# Fitting an antibody to a Haladaptatus transcriptional regulator

An arginine stands out from a helix on this target, a transcriptional regulator from an unclassified Haladaptatus, possibly just one domain of it. A second arginine sits a turn away, and a loop with neighbouring histidines leads into the same helix. The binder is an antibody Fv. Every structure and binding outcome here is a computed prediction, and none has been measured.

Target sequence: MCDSRGDPASEYETGVERAVLQTLADSTPRHAMEIADAVSHHPITVERACSRLVERGHIRSLTGGYFERTERGERLLDARAEVRI

Starting antibody: VH: DVQLQESGPSLVKPSQTLSLTCSVTGDSITSGYWSWIRKFPGNRLEYMGFVNYNGYTYYNPSLKSRISITRDTSKNQYYLDLNSVTTEDTATYYCANTPLDYWGQGTLVTVSA VL: DIVLTQSPATLSVTPGNSVSLSCRASQSVDDDLHWYQQKSHESPRLLIKYADERASGIPSRFSGSGSGTDFTLSINSVETEDFGMYFCQQLYQARLTFGGGTKLEIK

This is the structural model for those sequences.
């Protein structure tokens, strides 16, 4: 995604990105198609969301199309929980 | 450049299976998503479904009991089978990659007794 | 289903003038809204992807804007080759849907 979203506010993920990150919260690696089924979004849209999350370091790509949450991604989930007032 | 071309019969009888082939050149169907779309008389477009790089398929729920999308990676082709057709299935059928950058030329299929 | 409502259904314009075409989604699709042009007897042609990204080879007179539910395709200084049908399409849900189209015709 272009640099117009590089400020601190752009660290907030889209609704799809948040849903993806939440499916990975238990540290279980999941395939992109499993994630897409769980979040009810088009698989291409989910893969685009995964690429953005990888770029920002919140998840990492594994062999065979699997993804898992990083420690940085866990901190993002915790920060979102605190802001939900 | 990626090129897609539909082939198959232009006339199918009601209750039979409509079968089409999409031949892809310039890219491998083991990379990306490969779709079928149809355009009805009156310019209404309907997304039918896809097969992707892993062989995973998605079918539009409106067609789910009747549709099958398959592929042959050795021929770089993918296929549409639509069962139990009626005259309402008369349309121009397109194959396309998803997110729909490249489209075939389209083939008109008429369902008529 | 996400319903995409395009307006107007028909838009008559003199070449050289500018126009805007509307697409409204029944629920948010974020930026997953794409625009196609289809001329008679041709396949659809991708113009704009992800609301505002011009596809390769598309003239700069075409631009897109919007997010969420309200989207606009703008054509500055319409040329004679621009007449035809324009469709929006969402890739947000697995069940992709298209708008009903806007016909751009010569006035």
């Amino acid at each position: 995604m272009c640099d117009s979203r590089g400020d601190p506010a752009s660290e907030y993920e889209t609704g799809v990105e948040r849903a993806v990150l939440q499916t990975l919260a238990d540290s279980t690696p999941r395939h992109a198609m499993e994630i897409a089924d769980a979040v009810s979004h088009h698989p291409i849209t989910v893969e685009r969301a995964c690429s953005r999350l990888v770029e920002r370091g919140h998840i990492r790509s594994l062999t065979g199309g699997y993804f898992e949450r990083t420690e940085r991604g866990e901190r993002l989930l915790d920060a979102r929980a605190e802001v939900r007032i | 450049d990626v090129q897609l071309q539909e082939s198959g019969p232009s006339l199918v009888k009601p209750s039979q299976t409509l079968s089409l082939t999409c031949s892809v050149t310039g890219d491998s169907i083991t990379s990306g998503y490969w779709s079928w779309i149809r355009k009805f008389p009156g310019n209404r477009l309907e997304y039918m479904g896809f097969v992707n790089y892993n062989g995973y398929t998605y079918y539009n729920p409106s067609l789910k009991s009747r549709i099958s999308i398959t592929r042959d990676t050795s021929k770089n082709q993918y296929y549409l089978d639509l069962n139990s057709v009626t005259t309402e299935d008369t349309a121009t059928y397109y194959c396309a990659n998803t997110p729909l950058d490249y489209w075939g030329q389209g083939t008109l299929v008429t369902v008529s007794a | 289903d996400i319903v995409l409502t395009q307006s107007p259904a028909t838009l008559s314009v003199t070449p050289g003038n500018s126009v805007s075409l509307s697409c409204r989604a029944s629920q948010s699709v974020d930026d997953d809204l794409h625009w196609y042009q289809q001329k008679s007897h041709e396949s659809p042609r991708l113009l704009i992807k992800y609301a505002d990204e011009r596809a390769s080879g598309i003239p700069s007179r075409f631009s897109g804007s919007g997010s969420g539910t309200d989207f606009t395709l703008s054509i500055n200084s319409v040329e004679t080759e621009d007449f035809g049908m324009y469709f929006c399409q969402q890739l947000y849900q697995a069940r992709l849907t298209f708008g009903g189209g806007t016909k751009l015709e010569i006035k």

Heavy and light chain residues carry the prefixes H: and L:, while target residues have none. Numbering runs sequentially along each chain rather than following an antibody scheme. Each step is compared with the parent sequence, the best design up to that point.

## H:Y56V/H:T98S/L:Y50M/L:L96Y

What happens when both chains change at once? H:Tyr56 packs on Met33 and hydrogen-bonds to Asp37, H:Thr98 meets Ile44, L:Tyr50 lies against Arg48, and L:Leu96 touches His42.

Predicted affinity falls sharply. The antibody finds no reliable placement, and no single substitution can be blamed.

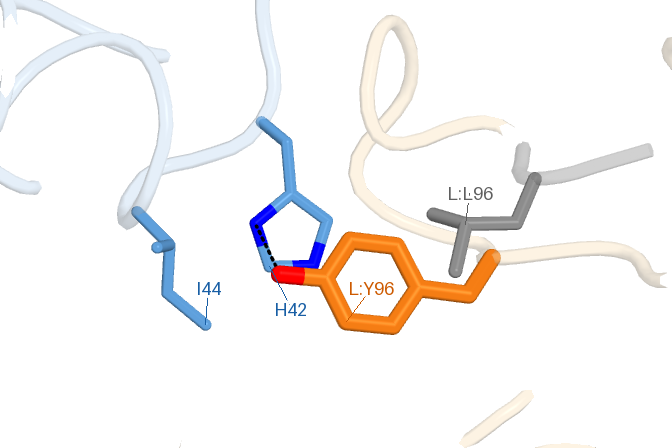
L:L96Y near His42 and Ile44, with the old side chain in gray, the new one in orange and target residues in blue. Dashes in these pictures mark polar contacts in a single prediction; the text goes by what most predictions agree on, which may be fewer bonds.

## L:Q93S

Does the glutamine at this CDR-L3 position matter? L:Gln93 only brushes His42.

The design ranks about the same, and the parent stays. Serine makes a backbone-to-backbone hydrogen bond with His42, while L:Asp32 loses its bond to Thr45. The glutamine side chain seems dispensable.

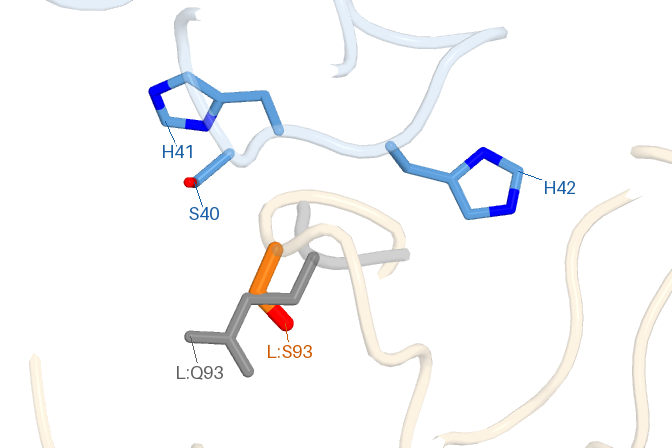
L:Q93S beside Ser40, His41 and His42.

## L:D30E

What does an extra methylene do in CDR-L1? L:Asp30 grazes Thr14, Gly15 and Val16.

Predicted affinity rises, and L:D30E is carried forward. Glutamate hydrogen-bonds to the backbone of Gly15. Its added reach probably lets the carboxylate engage the start of this helix, where exposed backbone amides often welcome negative charge.

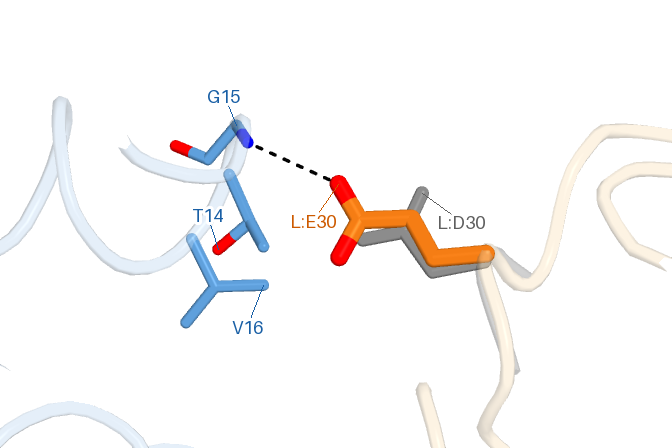
L:D30E beside Thr14, Gly15 and Val16.

## H:Y33R

How does arginine compare with tyrosine opposite an acid? H:Tyr33, in CDR-H1, packs on Pro43, Ile44 and Glu47 and hydrogen-bonds to Glu47.

The variant is predicted to bind far more weakly. Arginine forms a salt bridge with Glu47 but gives up the ring's packing, and the hydrogen bonds from H:Tyr53 to Glu47 and L:Asp32 to Thr45 disappear. Charge pairing and some new packing elsewhere apparently cannot replace a ring that covers nonpolar surface while also bonding.

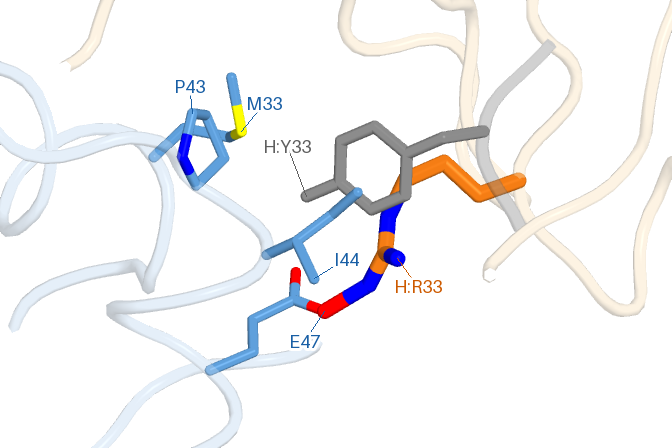
H:Y33R with Met33, Pro43, Ile44 and Glu47.

## L:Y92T

Can a small polar residue stand in for L:Tyr92? This CDR-L3 tyrosine packs on Val16 and His41, and its backbone hydrogen-bonds to His41 and His42.

The design ranks worse. Threonine keeps only the backbone bond to His42, and L:Ala94 slips off that histidine. The new side chain is probably too short to span Val16 and His41.

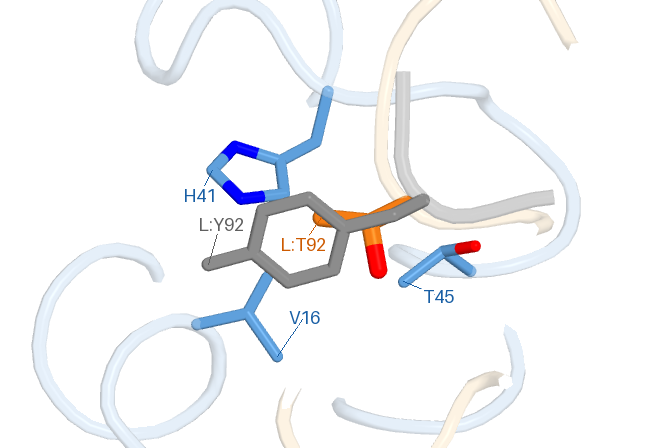
L:Y92T with Val16, His41 and Thr45.

## L:Y50E

What does Arg48 make of an acidic partner in CDR-L2? In the parent, L:Tyr50 packs against it.

Predicted affinity falls. Glutamate forms salt bridges with Arg48 and Arg52, but the aromatic contact goes, as does the bridge from L:Asp31 to Arg48. The new acid may merely displace an existing partner, at the price of a ring well suited to lying against arginine.

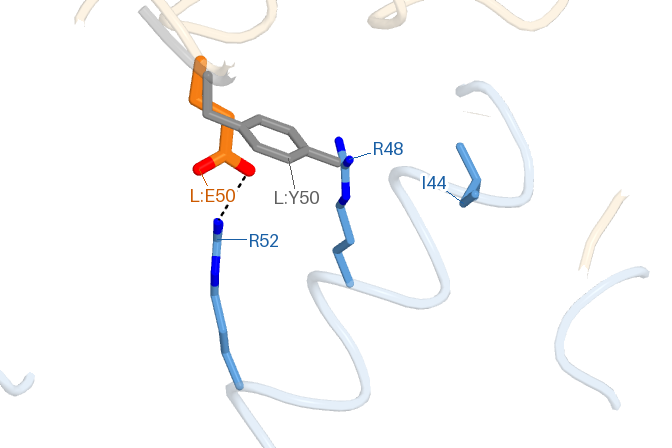
L:Y50E with Ile44, Arg48 and Arg52.

## L:Y92L

Does the residue covering Val16 and His41 need to be aromatic? Here leucine replaces L:Tyr92.

The ranking is essentially unchanged, so tyrosine stays. Leucine misses Val16 but still packs on His41 and keeps the backbone bond to His42. A sufficiently long aliphatic side chain appears able to substitute for the ring.

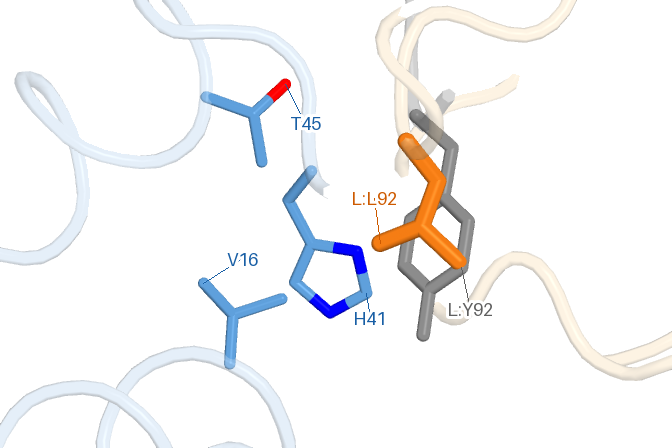
L:Y92L with Val16, His41 and Thr45.

## L:Y92V

And what about valine, a carbon smaller than leucine? It too replaces L:Tyr92 against Val16 and His41.

This version is predicted to bind more weakly. Like threonine, valine retains only the backbone bond to His42, and L:Asp32 also lets go of Thr45. Since the polar and nonpolar short residues both fall behind, reach toward His41 looks like the deciding factor.

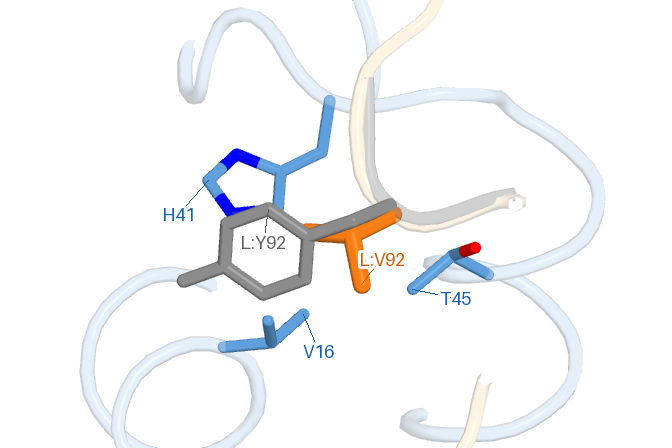
L:Y92V with Val16, His41 and Thr45.

## L:D32Y/L:Y92I/L:Q93S/L:A94T

How do CDR-L1 and CDR-L3 respond to changing together? L:Asp32 hydrogen-bonds to Thr45, L:Tyr92 covers Val16 and His41, L:Gln93 skims His42, and L:Ala94 packs on it.

The design ranks better, and all four substitutions enter the parent sequence. L:Tyr32 packs across Val16, Thr45 and Arg48, while L:Ile92 preserves the old tyrosine's packing and backbone bonds. L:Ser93 still hardly meets His42, L:Thr94 settles on Ser40 and His41, and L:Glu53 gains a salt bridge to Arg48. Broader packing is a plausible explanation, but the credit belongs to the group.

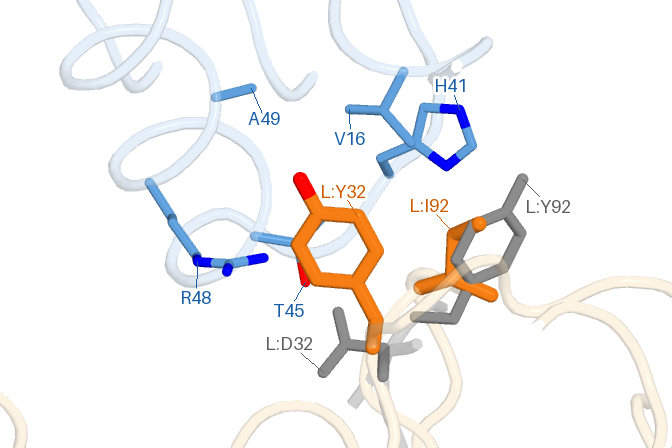
L:Y92I and L:D32Y with Val16, His41, Thr45, Arg48 and Ala49.

## L:L91T

What follows from putting a hydroxyl near Thr45? L:Leu91 packs on Ile44 and hydrogen-bonds to Thr45 through its backbone.

The variant is predicted to bind more tightly and becomes the parent. Threonine keeps the backbone bond and adds one from its side chain to Thr45. That polar match seems to outweigh losing both the Ile44 packing and the bridge from L:Asp31 to Arg48.

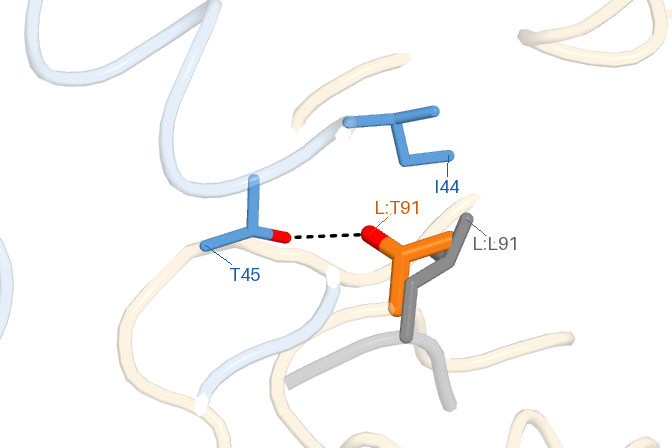
L:L91T beside Ile44 and Thr45.

## H:N54Y/H:Y56L/L:D31E/L:I92M

What comes of changes spread across the site? H:Asn54 hydrogen-bonds to His31, H:Tyr56 rests on Met33, L:Asp31 just reaches Arg52, and L:Ile92 holds Val16 and the histidine loop.

Predicted affinity holds level, and the parent is retained. H:Tyr54 packs on His31, while H:Leu56 and L:Met92 preserve their predecessors' contacts. L:Glu31 bridges to Arg48 and Arg52 but approaches the like-charged Glu17, and L:Tyr32 stops packing on Arg48. Gains and losses may cancel.

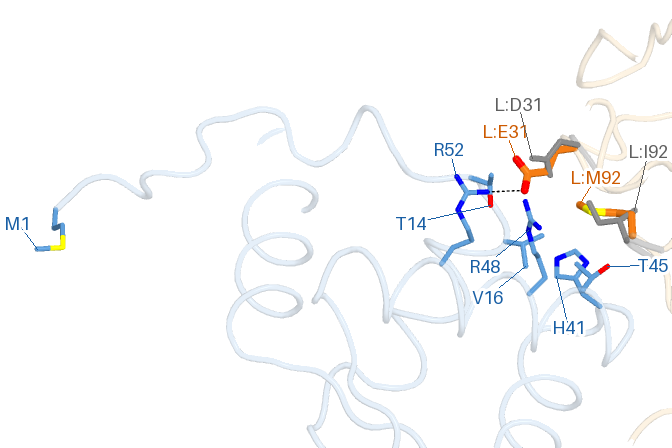
L:I92M and L:D31E with Thr14, Val16, His41, Thr45, Arg48 and Arg52.

## L:Y32E

How does an acid fare in place of L:Tyr32? The ring lies across Val16, Thr45 and Arg48.

Predicted affinity drops steeply. Glutamate packs on and hydrogen-bonds to Thr45 and pairs with Arg48, but leaves Val16 uncovered. L:Glu53 loses its salt bridge and L:Thr91 its side-chain bond to Thr45. This suggests that the ring both supplies packing and supports its neighbours' contacts.

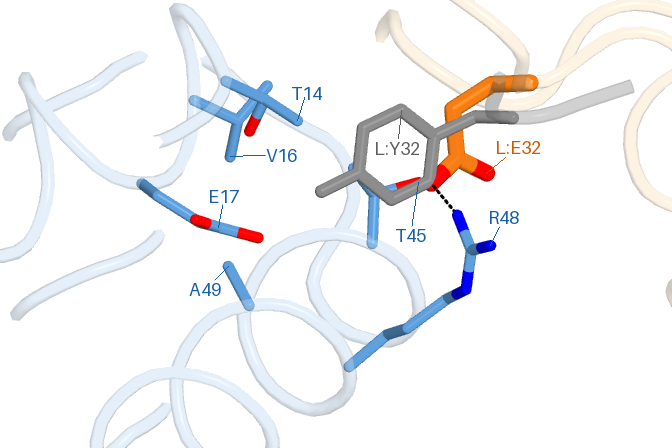
L:Y32E with Thr14, Val16, Glu17, Thr45, Arg48 and Ala49.

## H:P99V

Is the design sensitive to the proline in CDR-H3? H:Pro99 has no consistent contact with the target.

The variant ranks level with the parent and is set aside. Valine only grazes Ile44, probably too lightly to matter.

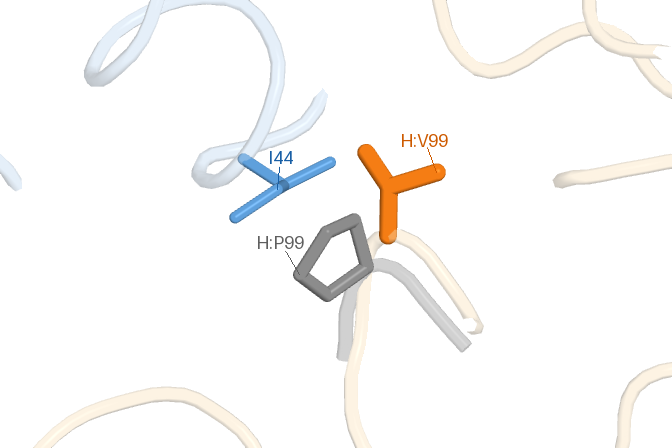
H:P99V near Ile44.

## H:Y33G/L:D52V/L:I92P/L:L96I

What happens when glycine and proline enter the loops alongside two aliphatic substitutions? H:Tyr33 engages Pro43 and Glu47, L:Asp52 has no regular partner, L:Ile92 holds Val16 and the histidine loop, and L:Leu96 packs on His42.

The design ranks far worse, and no dependable complex emerges. Glycine removes a contacting ring and proline constrains a hydrogen-bonding stretch of backbone. Either could hurt, though neither is isolated here.

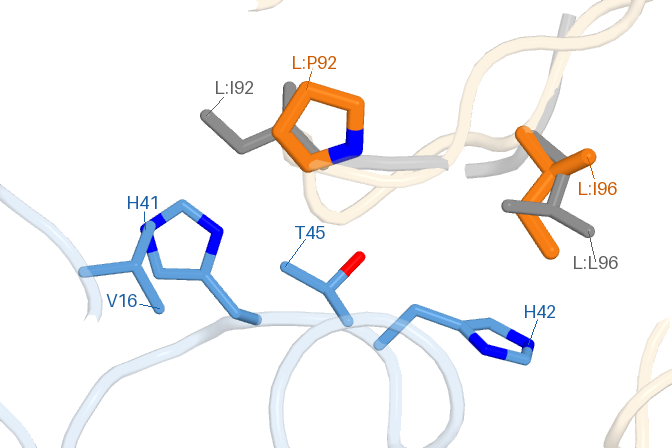
L:I92P and L:L96I with Val16, His41, His42 and Thr45.

## L:S93F

What does a ring do beside the histidine loop? L:Ser93 makes only glancing contact with His42.

The variant is predicted to bind much more weakly. Phenylalanine packs on His41, but L:Ile92 loses its packing there, L:Thr94 leaves Ser40, and L:Tyr32 comes off Arg48. The ring seems to gain its contact by displacing others.

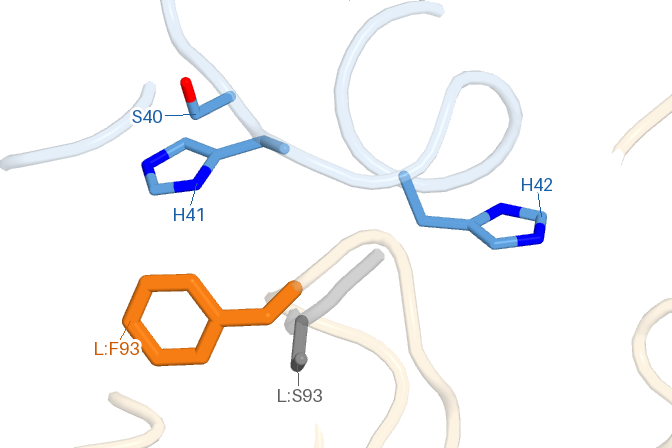
L:S93F beside Ser40, His41 and His42.

## H:Y56R/L:E30N/L:Y32W/L:I92L

How does the interface take new charges and shapes together? H:Tyr56 packs on Met33, and L:Glu30 now hydrogen-bonds to Thr14 and the Val16 backbone. L:Tyr32 spans Val16, Thr45 and Arg48, while L:Ile92 meets Val16 and the histidine loop.

Predicted affinity falls a long way. The modelled position of the antibody is too uncertain for its contacts to explain why.

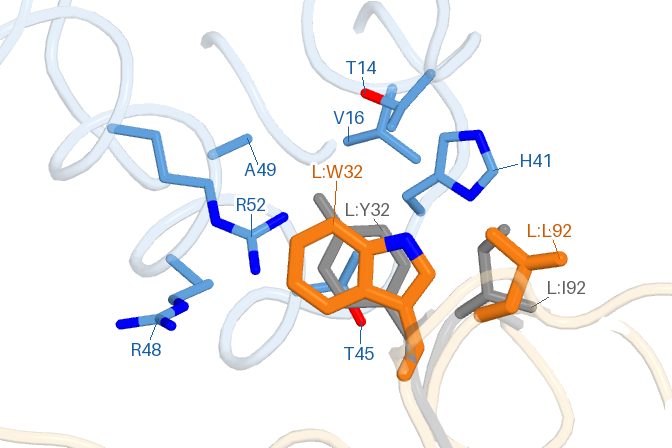
L:Y32W and L:I92L with Thr14, Val16, His41, Thr45, Arg48, Ala49 and Arg52.

## L:S93K

What about a flexible, charged side chain in place of L:Ser93? The serine scarcely reaches His42.

The design ranks worse. Lysine packs on His41, and L:Thr94 trades its packing on Ser40 and His41 for a hydrogen bond to the His41 backbone. L:Thr91 also loses its side-chain bond to Thr45. Length alone is an unlikely cause, since glutamine matched serine earlier. Lysine and phenylalanine both move onto His41, which appears to unsettle their neighbours.

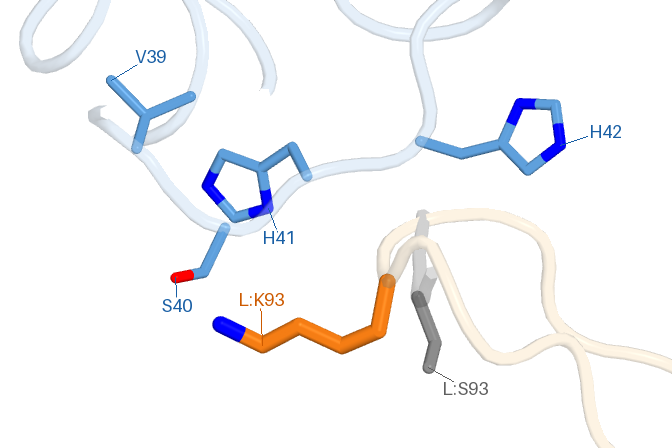
L:S93K beside Val39, Ser40, His41 and His42.

## H:Y53F/L:Y32W/L:Y50W/L:E53L

How does a more hydrophobic surface suit the helix? H:Tyr53 hydrogen-bonds to Glu47, L:Tyr32 covers Val16, Thr45 and Arg48, L:Tyr50 packs on Arg48, and L:Glu53 forms a salt bridge with it.

The design is predicted to bind far more weakly. L:Trp32 extends its packing to Ala49 and Arg52, and L:Trp50 stays on Arg48. However, H:Phe53 only brushes His31, and L:Leu53 finds no lasting partner. The lost polar contacts may be responsible, though the tryptophans could also contribute.

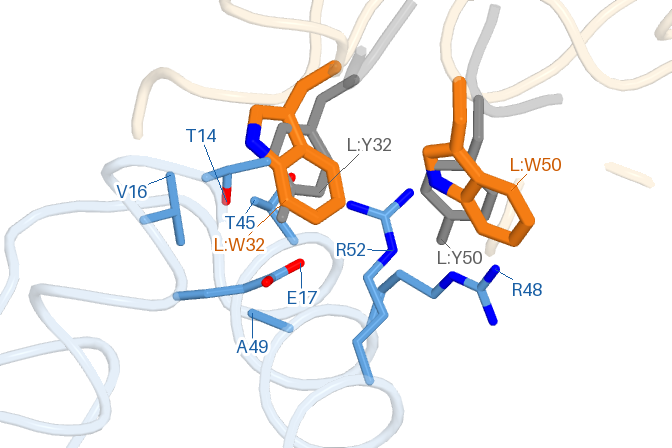
L:Y32W and L:Y50W with Thr14, Val16, Glu17, Thr45, Arg48, Ala49 and Arg52.

## What this target wants

The best design carries L:D30E/L:D32Y/L:L91T/L:Y92I/L:Q93S/L:A94T, with the heavy chain unchanged. It ranks far better than the start, and its predicted interface is moderately confident.

Final antibody: VH: DVQLQESGPSLVKPSQTLSLTCSVTGDSITSGYWSWIRKFPGNRLEYMGFVNYNGYTYYNPSLKSRISITRDTSKNQYYLDLNSVTTEDTATYYCANTPLDYWGQGTLVTVSA VL: DIVLTQSPATLSVTPGNSVSLSCRASQSVEDYLHWYQQKSHESPRLLIKYADERASGIPSRFSGSGSGTDFTLSINSVETEDFGMYFCQQTISTRLTFGGGTKLEIK

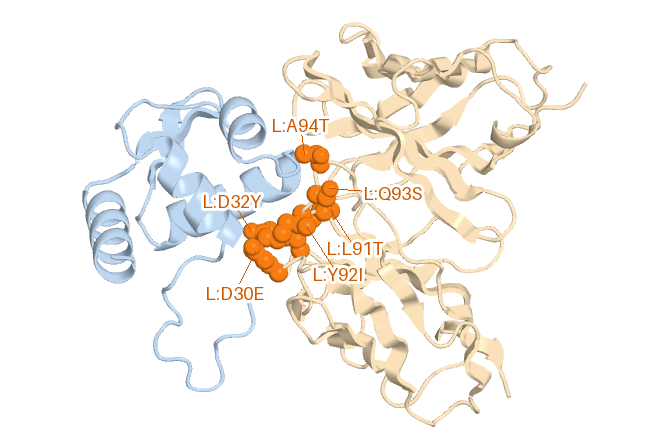
The whole final complex, with the target in pale blue, the binder in pale orange and side chains that differ from the start as orange spheres.

The predictions favor tyrosines against the main helix: H:Tyr33 on Pro43 and Glu47, L:Tyr32 across Val16, Thr45 and Arg48, and L:Tyr50 on Arg48. They also favor well-placed polar groups, with L:Glu30 reaching the backbone around Gly15 and Val16, and L:Thr91 bonding to Thr45.

At the histidine loop, the modelled preference is for a hydrophobic residue at L:92 long enough to reach His41, with an unobtrusive neighbour such as L:Ser93. L:Thr94 on Ser40 and His41 and L:Glu53 on Arg48 add support, as do H:Phe50 and L:Leu96 on His42, H:Thr98 on Ile44 and H:Tyr53 on Glu47, though none was tested alone.

The predictions argue against shortening L:92 to valine or threonine, or crowding His41 from L:93. Above all, they discourage trading a packed tyrosine for a charged residue: at H:33, L:32 and L:50, the new salt bridge forms and predicted affinity still falls.